The target is a MliC family protein from an unclassified Pseudoalteromonas: MTKGLFLAIPAALILSACNELPKTQEGNAAINYHCDSGAVFSVRIDAESATLTLGLATHTLIGERAASGAKYSNEELTFWGKGDNSILMLNDETWQCQRSD

The starting binder is an antibody Fv: VH: QVQLVQSGAEVKKPGASVKVSCKGSGYTFTDYTIHWVRQAPGQRLEWIGEILPLSGTPRYNQKFKGRVTLTVDISASTAYMELSSLRSEDTAVYYCARANPFDPYFDIWGQGTLVTVSS VL: DVVMTQSPLSLPVTPGEPASISCRSSQSLVSSDGKNKLNWYLQKPGQSPQLLIYGASNRASGVPDRFSGSGSGTDFTLKISRVEAEDVGVYYCMQSLEQPFTFGQGTKVEIK

Structure prediction before any mutation:
Amino acid sequence: MTKGLFLAIPAALILSACNELPKTQEGNAAINYHCDSGAVFSVRIDAESATLTLGLATHTLIGERAASGAKYSNEELTFWGKGDNSILMLNDETWQCQRSD
Amino acid sequence: QVQLVQSGAEVKKPGASVKVSCKGSGYTFTDYTIHWVRQAPGQRLEWIGEILPLSGTPRYNQKFKGRVTLTVDISASTAYMELSSLRSEDTAVYYCARANPFDPYFDIWGQGTLVTVSS
Amino acid sequence: DVVMTQSPLSLPVTPGEPASISCRSSQSLVSSDGKNKLNWYLQKPGQSPQLLIYGASNRASGVPDRFSGSGSGTDFTLKISRVEAEDVGVYYCMQSLEQPFTFGQGTKVEIK
Repeated sequence: MTKGLFLAIPAALILSACNELPKTQEGNAAINYHCDSGAVFSVRIDAESATLTLGLATHTLIGERAASGAKYSNEELTFWGKGDNSILMLNDETWQCQRSD
Repeated sequence: QVQLVQSGAEVKKPGASVKVSCKGSGYTFTDYTIHWVRQAPGQRLEWIGEILPLSGTPRYNQKFKGRVTLTVDISASTAYMELSSLRSEDTAVYYCARANPFDPYFDIWGQGTLVTVSS
Repeated sequence: DVVMTQSPLSLPVTPGEPASISCRSSQSLVSSDGKNKLNWYLQKPGQSPQLLIYGASNRASGVPDRFSGSGSGTDFTLKISRVEAEDVGVYYCMQSLEQPFTFGQGTKVEIK
């Protein structure tokens, strides 16, 4: 008689990471930000990637390691968020932004 | 060990400039802002400005606008503060400090750099 | 600029006794996220400032639990439950809600 093996994977331990972005309550819903520049943008985060919409442009961003919050970038811009706050770096500008929804 | 190490004391004449360096070690330099704070003898601490090394973008206390320049050299993990048109009132200990870019409390401070401005 | 006012400015204490320092701001320090942007530092004689408390009430890493912070809005308090000889120095509150960031005058704590 073979013993049924119950494999308990302690999945909770890998979730101690420093991802402090507020998760959307509906899963992958977009998060809206308003910046000190007056600009607005939205970002949708999907684990290792993010989709950022600024004006009519949509940017695909790849996750990066960060000591605080969550950081996503491509060759054009960097999104760095923690809680209700974010920093958007593009070209020669750096915007400090707050969640607007 | 996380630390910020500043350049040595400076003695300057009125009208000159001074450039103070602040080298970070033991942490990822681009993950934190660098702030500059000074303390004149017997006076309270006074915030000068900040710089985000990741973008090189400074922000200044308007009191010092036009006289202070904040820069970074990421490859050297070093921030710089240059103060021009020095006056005797600029005699102070100048500190660098790091902060979380999303919550600017200063958790690590440099040892301070005494700048003396005298005729 | 936000004006920060500390009292008392001088605080002689006997070791083992409690100490309390008040900090008032000219405007509320509650940010849009509901957090108080008020921080406390200790500058020991001849040393750089060191962080004690951030966000009004959170002890920084390595800070003894005899230090506690409280308050909200415009009125904040730093308490030392039992003062030790190593606690002497000047205590500063700082607001980090609005640039330029501003400090209180300092409270000099010394052994009497």

The site is a set of target strands bearing hydrophobic W80, I87 and M89, along with polar K71, K82, T94 and Q96. Target loops at R65 to S68 and G83 to D84 border it. Binder residues are marked heavy or light and numbered sequentially along each chain; all other residues are the target's. Every structure and outcome here is a computed prediction that no measurement has confirmed. Each trial is compared with the reference, the best design up to that point.

Trial 1 makes the substitution heavy P101->F, at a CDR-H3 proline that rests against W80. The variant is predicted to bind far worse, and the model cannot place it reliably. The phenyl ring may be too large, or the loop may need proline's rigidity.

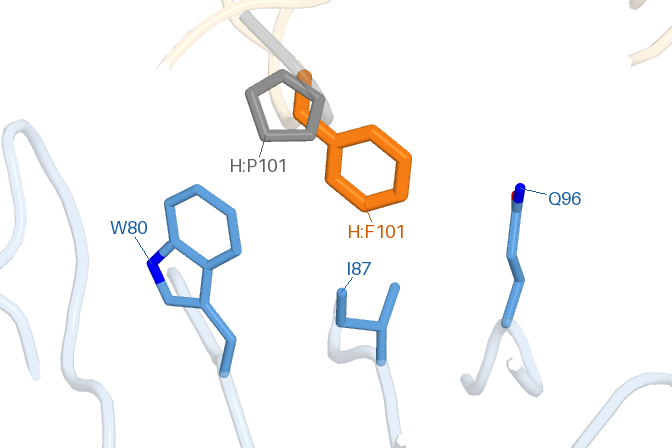
Heavy P101->F, with the old side chain gray, the new one orange, and target W80, I87 and Q96 blue. Only one of the repeated predictions is pictured each time, with dashes for its possible hydrogen bonds; the description keeps to bonds found in a majority of the models.

Trial 2 combines heavy R59->M + heavy P101->M, replacing an arginine salt-bridged to D36 and the same proline on W80. This pair is predicted to bind far worse, with no dependable bound structure. Either the lost charge or a looser loop could be responsible.

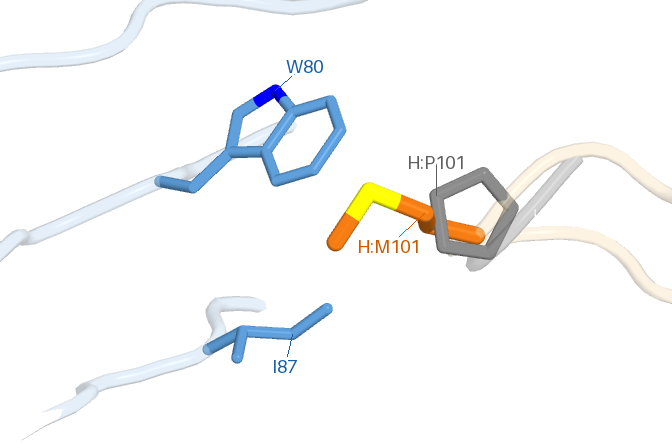
Heavy P101->M, overlaid on the reference pose, with target W80 and I87.

Trial 3, heavy Y32->E, changes a CDR-H1 tyrosine that lies against A67. It is predicted to bind worse, and its contacts are uncertain. A charged carboxylate is probably a poorer cover for alanine's methyl group than an aromatic ring.

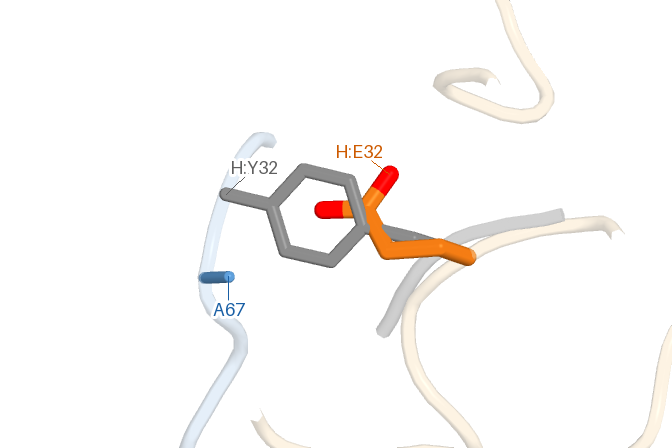
Heavy Y32->E beside target A67.

In trial 4, heavy R59->L alone replaces the CDR-H2 partner of D36. The design is predicted to bind worse and has no settled position on the target. Leucine cannot pair with aspartate and lacks arginine's reach, and either difference may matter at this polar edge.

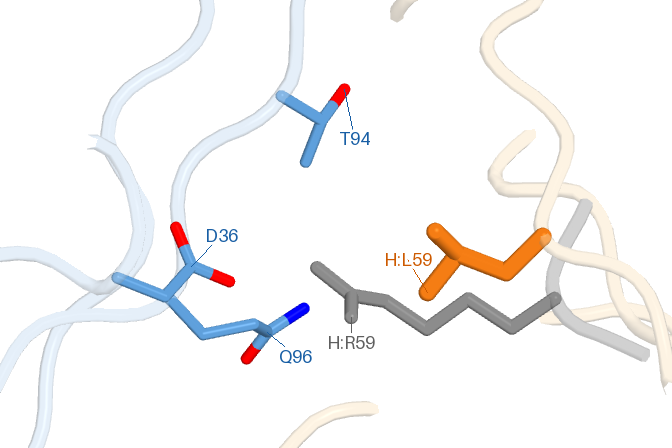
Heavy R59->L with target D36, T94 and Q96.

Trial 5 is heavy L52->N, at a CDR-H2 leucine in contact with I87. The result is predicted to bind far worse. No trustworthy pose emerges, but a polar amide likely pays to shed water against isoleucine, whose side chain offers no hydrogen bond in return.

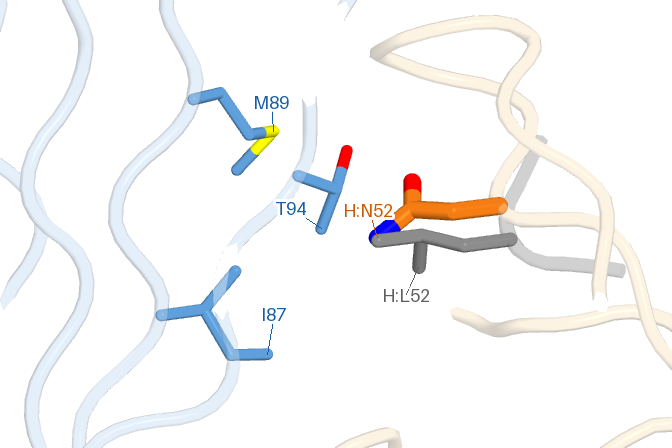
Heavy L52->N near target I87, M89 and T94.

Trial 6, heavy T57->A, shortens a CDR-H2 threonine that both touches and hydrogen-bonds to T94. This variant is predicted to bind better and becomes the reference. Alanine still touches T94 without the hydrogen bond, and heavy S55 now packs there too, while heavy D31 loses its bond to the A67 backbone. The smaller side chain may let the loop sit more snugly on the strand, outweighing the lost bonds.

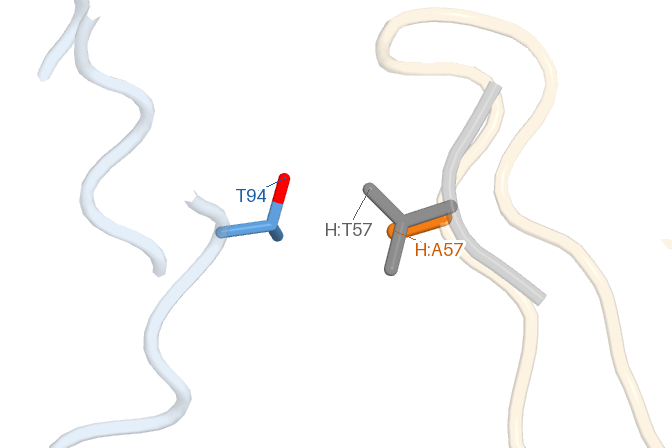
Heavy T57->A beside target T94.

Trial 7 introduces heavy N100->D in CDR-H3, where asparagine hydrogen-bonds to S68. It is predicted to bind better and is carried forward with heavy A57. Aspartate keeps the S68 bond and adds a salt bridge to K82. The gain likely comes from supplying a complementary charge with almost no change in shape.

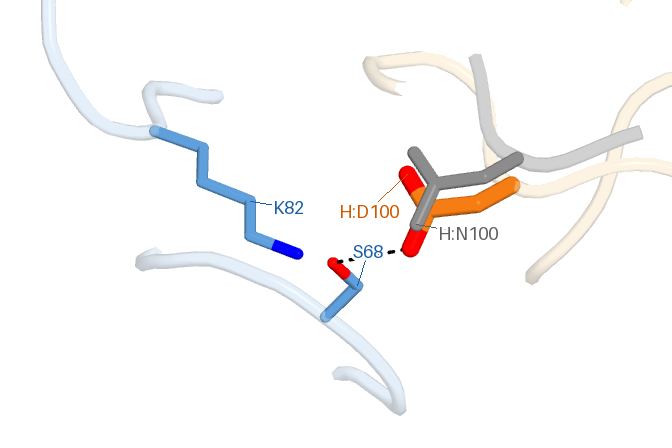
Heavy N100->D with target S68 and K82.

Trial 8, heavy F102->Y, adds a hydroxyl to the CDR-H3 ring nestled among W80, G81, K82, N85, S86 and I87. The tyrosine version is predicted to bind far worse, and its placement is unreliable. So enclosed a spot may offer the hydroxyl neither room nor a partner.

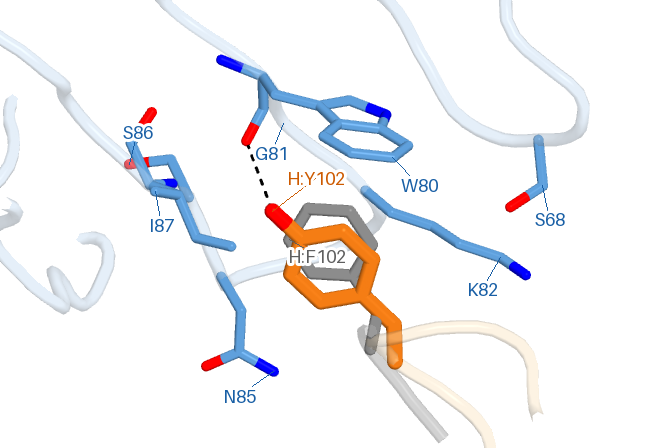
Heavy F102->Y among target S68, W80, G81, K82, N85, S86 and I87.

Trial 9 pairs heavy D100->T + heavy F102->V, changing the aspartate that engages S68 and K82 along with that enclosed ring. Together they are predicted to bind far worse, without a well-defined complex. Threonine cannot form the salt bridge and valine fills much less space, though the share of each is unknown.

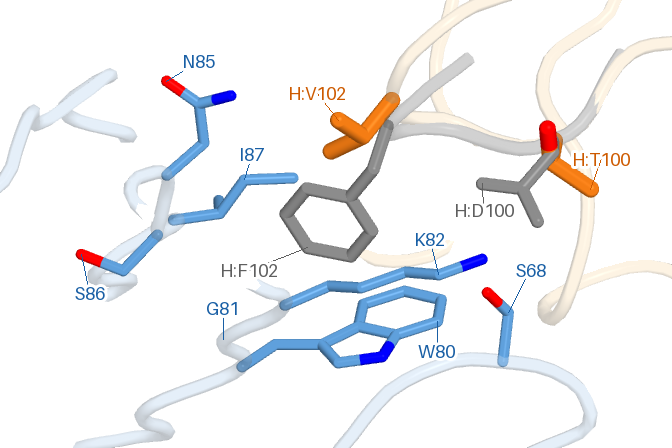
Heavy D100->T + heavy F102->V, overlaid on the reference pose, with target residues including S68, W80, K82 and I87.

In trial 10, heavy S55->F replaces a CDR-H2 serine that sits against M89 and T94 and hydrogen-bonds to the latter. The variant is predicted to bind far worse. Phenylalanine reaches T78 and keeps M89 but leaves T94; heavy A57 also loses T94, and heavy L54 loses M89. Salt bridges form from heavy D31 to K71 and from heavy R59 to D36, and heavy D31 regains its A67 backbone bond. These apparently cannot compensate for a bulky ring disturbing the loop's fit.

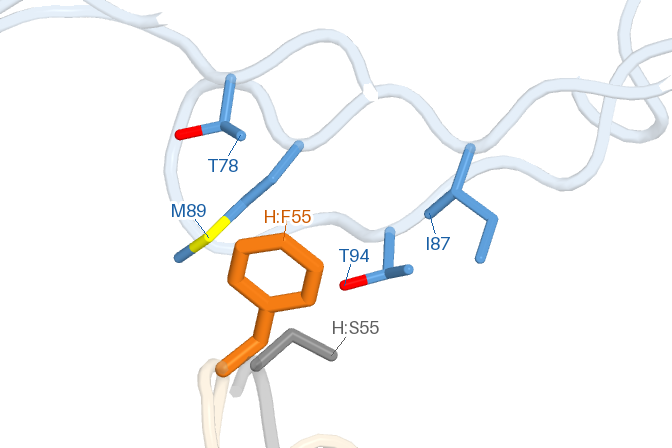
Heavy S55->F with target T78, I87, M89 and T94.

Trial 11 is heavy D31->S + light S32->I. In the reference, the CDR-H1 aspartate touches A67 and forms a salt bridge with R65, while the CDR-L1 serine hydrogen-bonds to Q98. The pair is predicted to bind far worse, and no new contacts can be assigned with confidence. Losing either polar interaction could contribute.

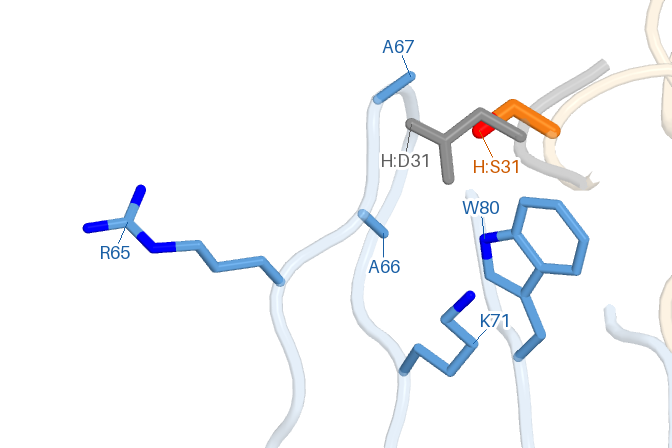
Heavy D31->S near target R65, A66, A67, K71 and W80.

Trial 12, heavy D31->S + heavy F102->L, changes the same partner of R65 and the ring between W80 and I87. This design is predicted to bind far worse, with its docking left uncertain. Leucine may be a poor match for a space that fits a flat ring, but neither substitution is tested alone.

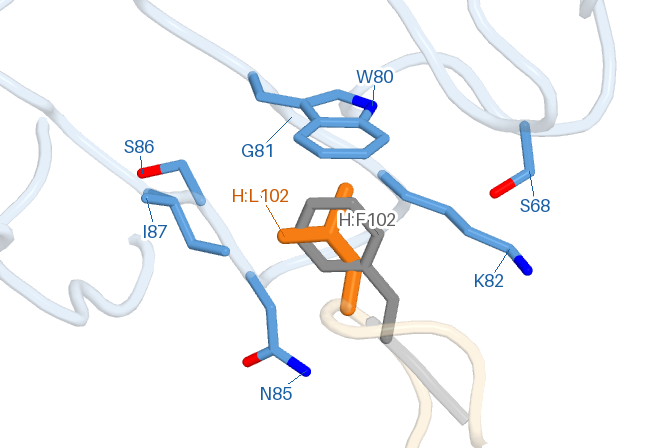
Heavy F102->L among target residues including W80, K82, N85 and I87.

Trial 13 puts heavy P101->W at the proline contacting W80. It is predicted to bind far worse and yields no reliable pose. As with phenylalanine, crowding and a loss of backbone restraint are plausible causes.

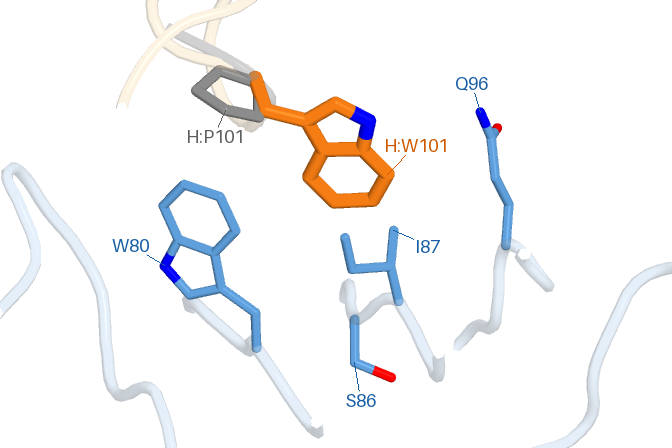
Heavy P101->W with target W80, S86, I87 and Q96.

Trial 14, heavy P101->S, exchanges that proline on W80 for a small polar residue. The variant is predicted to bind worse, a milder setback than with the aromatic replacements. Serine still touches W80. This suggests that small size preserves the pose, while proline adds useful rigidity or nonpolar surface.

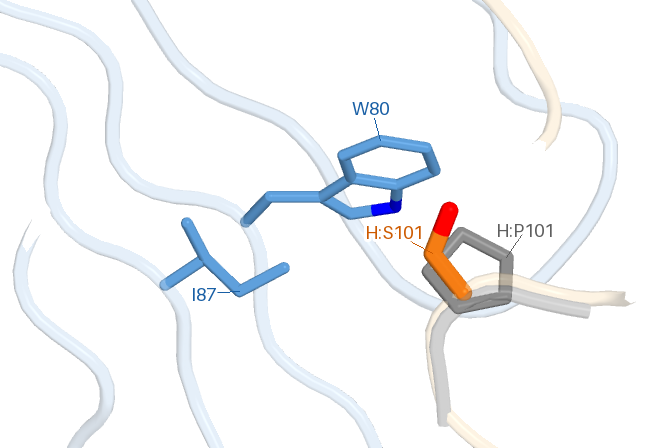
Heavy P101->S beside target W80 and I87.

Trial 15 combines light D33->E + light E98->G. The CDR-L1 aspartate only grazes D84, and the CDR-L3 glutamate has no lasting contact with the target. The pair is predicted to bind better, and both substitutions enter the reference. Light E33 lies against G83 and D84 and hydrogen-bonds to the D84 backbone, light G98 makes no stable contact, and heavy R59 now touches Q96. The longer side chain at light 33 may gain enough contact to offset the nearby negative charge of D84, although an indirect contribution from light G98 cannot be excluded.

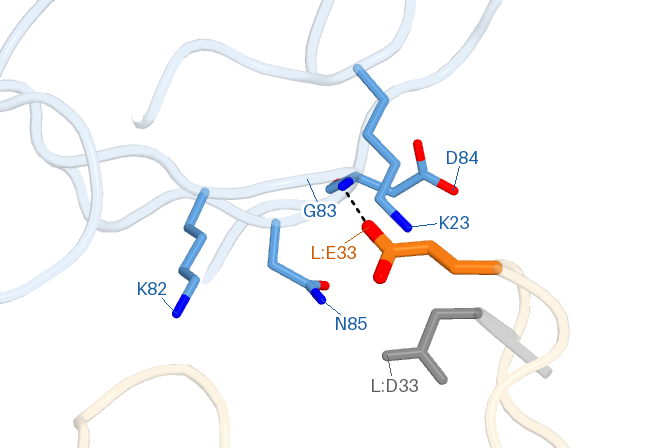
Light D33->E with target K23, K82, G83, D84 and N85.

Trial 16 is heavy L54->K + light S32->P. The CDR-H2 leucine covers W80 and M89, and in this reference the serine hydrogen-bonds to D84. The combination is predicted to bind far worse. Lysine forms a salt bridge with E64 and touches T78 and M89 but leaves W80, while proline merely brushes Q98. Heavy S55 loses its packing on T94, as does light E33 on G83 and D84. The polar contacts that heavy D31 and heavy R59 gain in trial 10 reappear. Again, added salt bridges seem not to repay lost packing, though either substitution could be the cause.

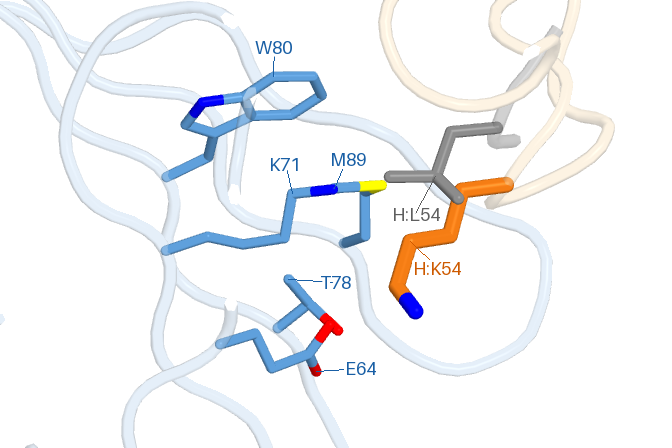
Heavy L54->K near target E64, K71, T78, W80 and M89.

The best design overall comes from trial 15 and carries heavy T57->A + heavy N100->D + light D33->E + light E98->G. It is predicted to bind far better than the start, with a confidently modelled interface.

Its sequence is: VH: QVQLVQSGAEVKKPGASVKVSCKGSGYTFTDYTIHWVRQAPGQRLEWIGEILPLSGAPRYNQKFKGRVTLTVDISASTAYMELSSLRSEDTAVYYCARADPFDPYFDIWGQGTLVTVSS VL: DVVMTQSPLSLPVTPGEPASISCRSSQSLVSSEGKNKLNWYLQKPGQSPQLLIYGASNRASGVPDRFSGSGSGTDFTLKISRVEAEDVGVYYCMQSLGQPFTFGQGTKVEIK

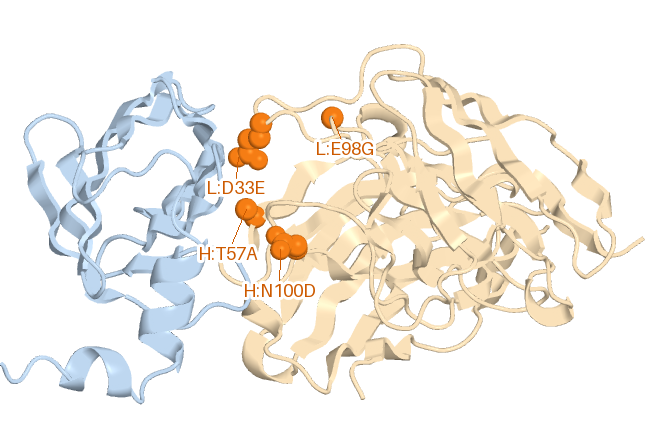
The whole final complex, with the target pale blue, the binder pale orange and the side chains that differ from the start as orange spheres.

For this target, the predictions favor a closely fitted hydrophobic core: phenylalanine at heavy 102 between W80 and I87, proline at heavy 101 on W80, and leucines at heavy 52 and 54 across I87, W80 and M89. They favor small residues near T94, serine at heavy 55 and alanine at heavy 57, and aspartate at heavy 100 to meet both S68 and K82. At the rim, they support keeping heavy Y32 and heavy R59 and, on the evidence of paired substitutions only, heavy D31, light S32 and light E33. They disfavor extra bulk at heavy 55 or 101, a hydroxyl on the heavy 102 ring, polar replacements in the core, and salt bridges gained at the expense of packing.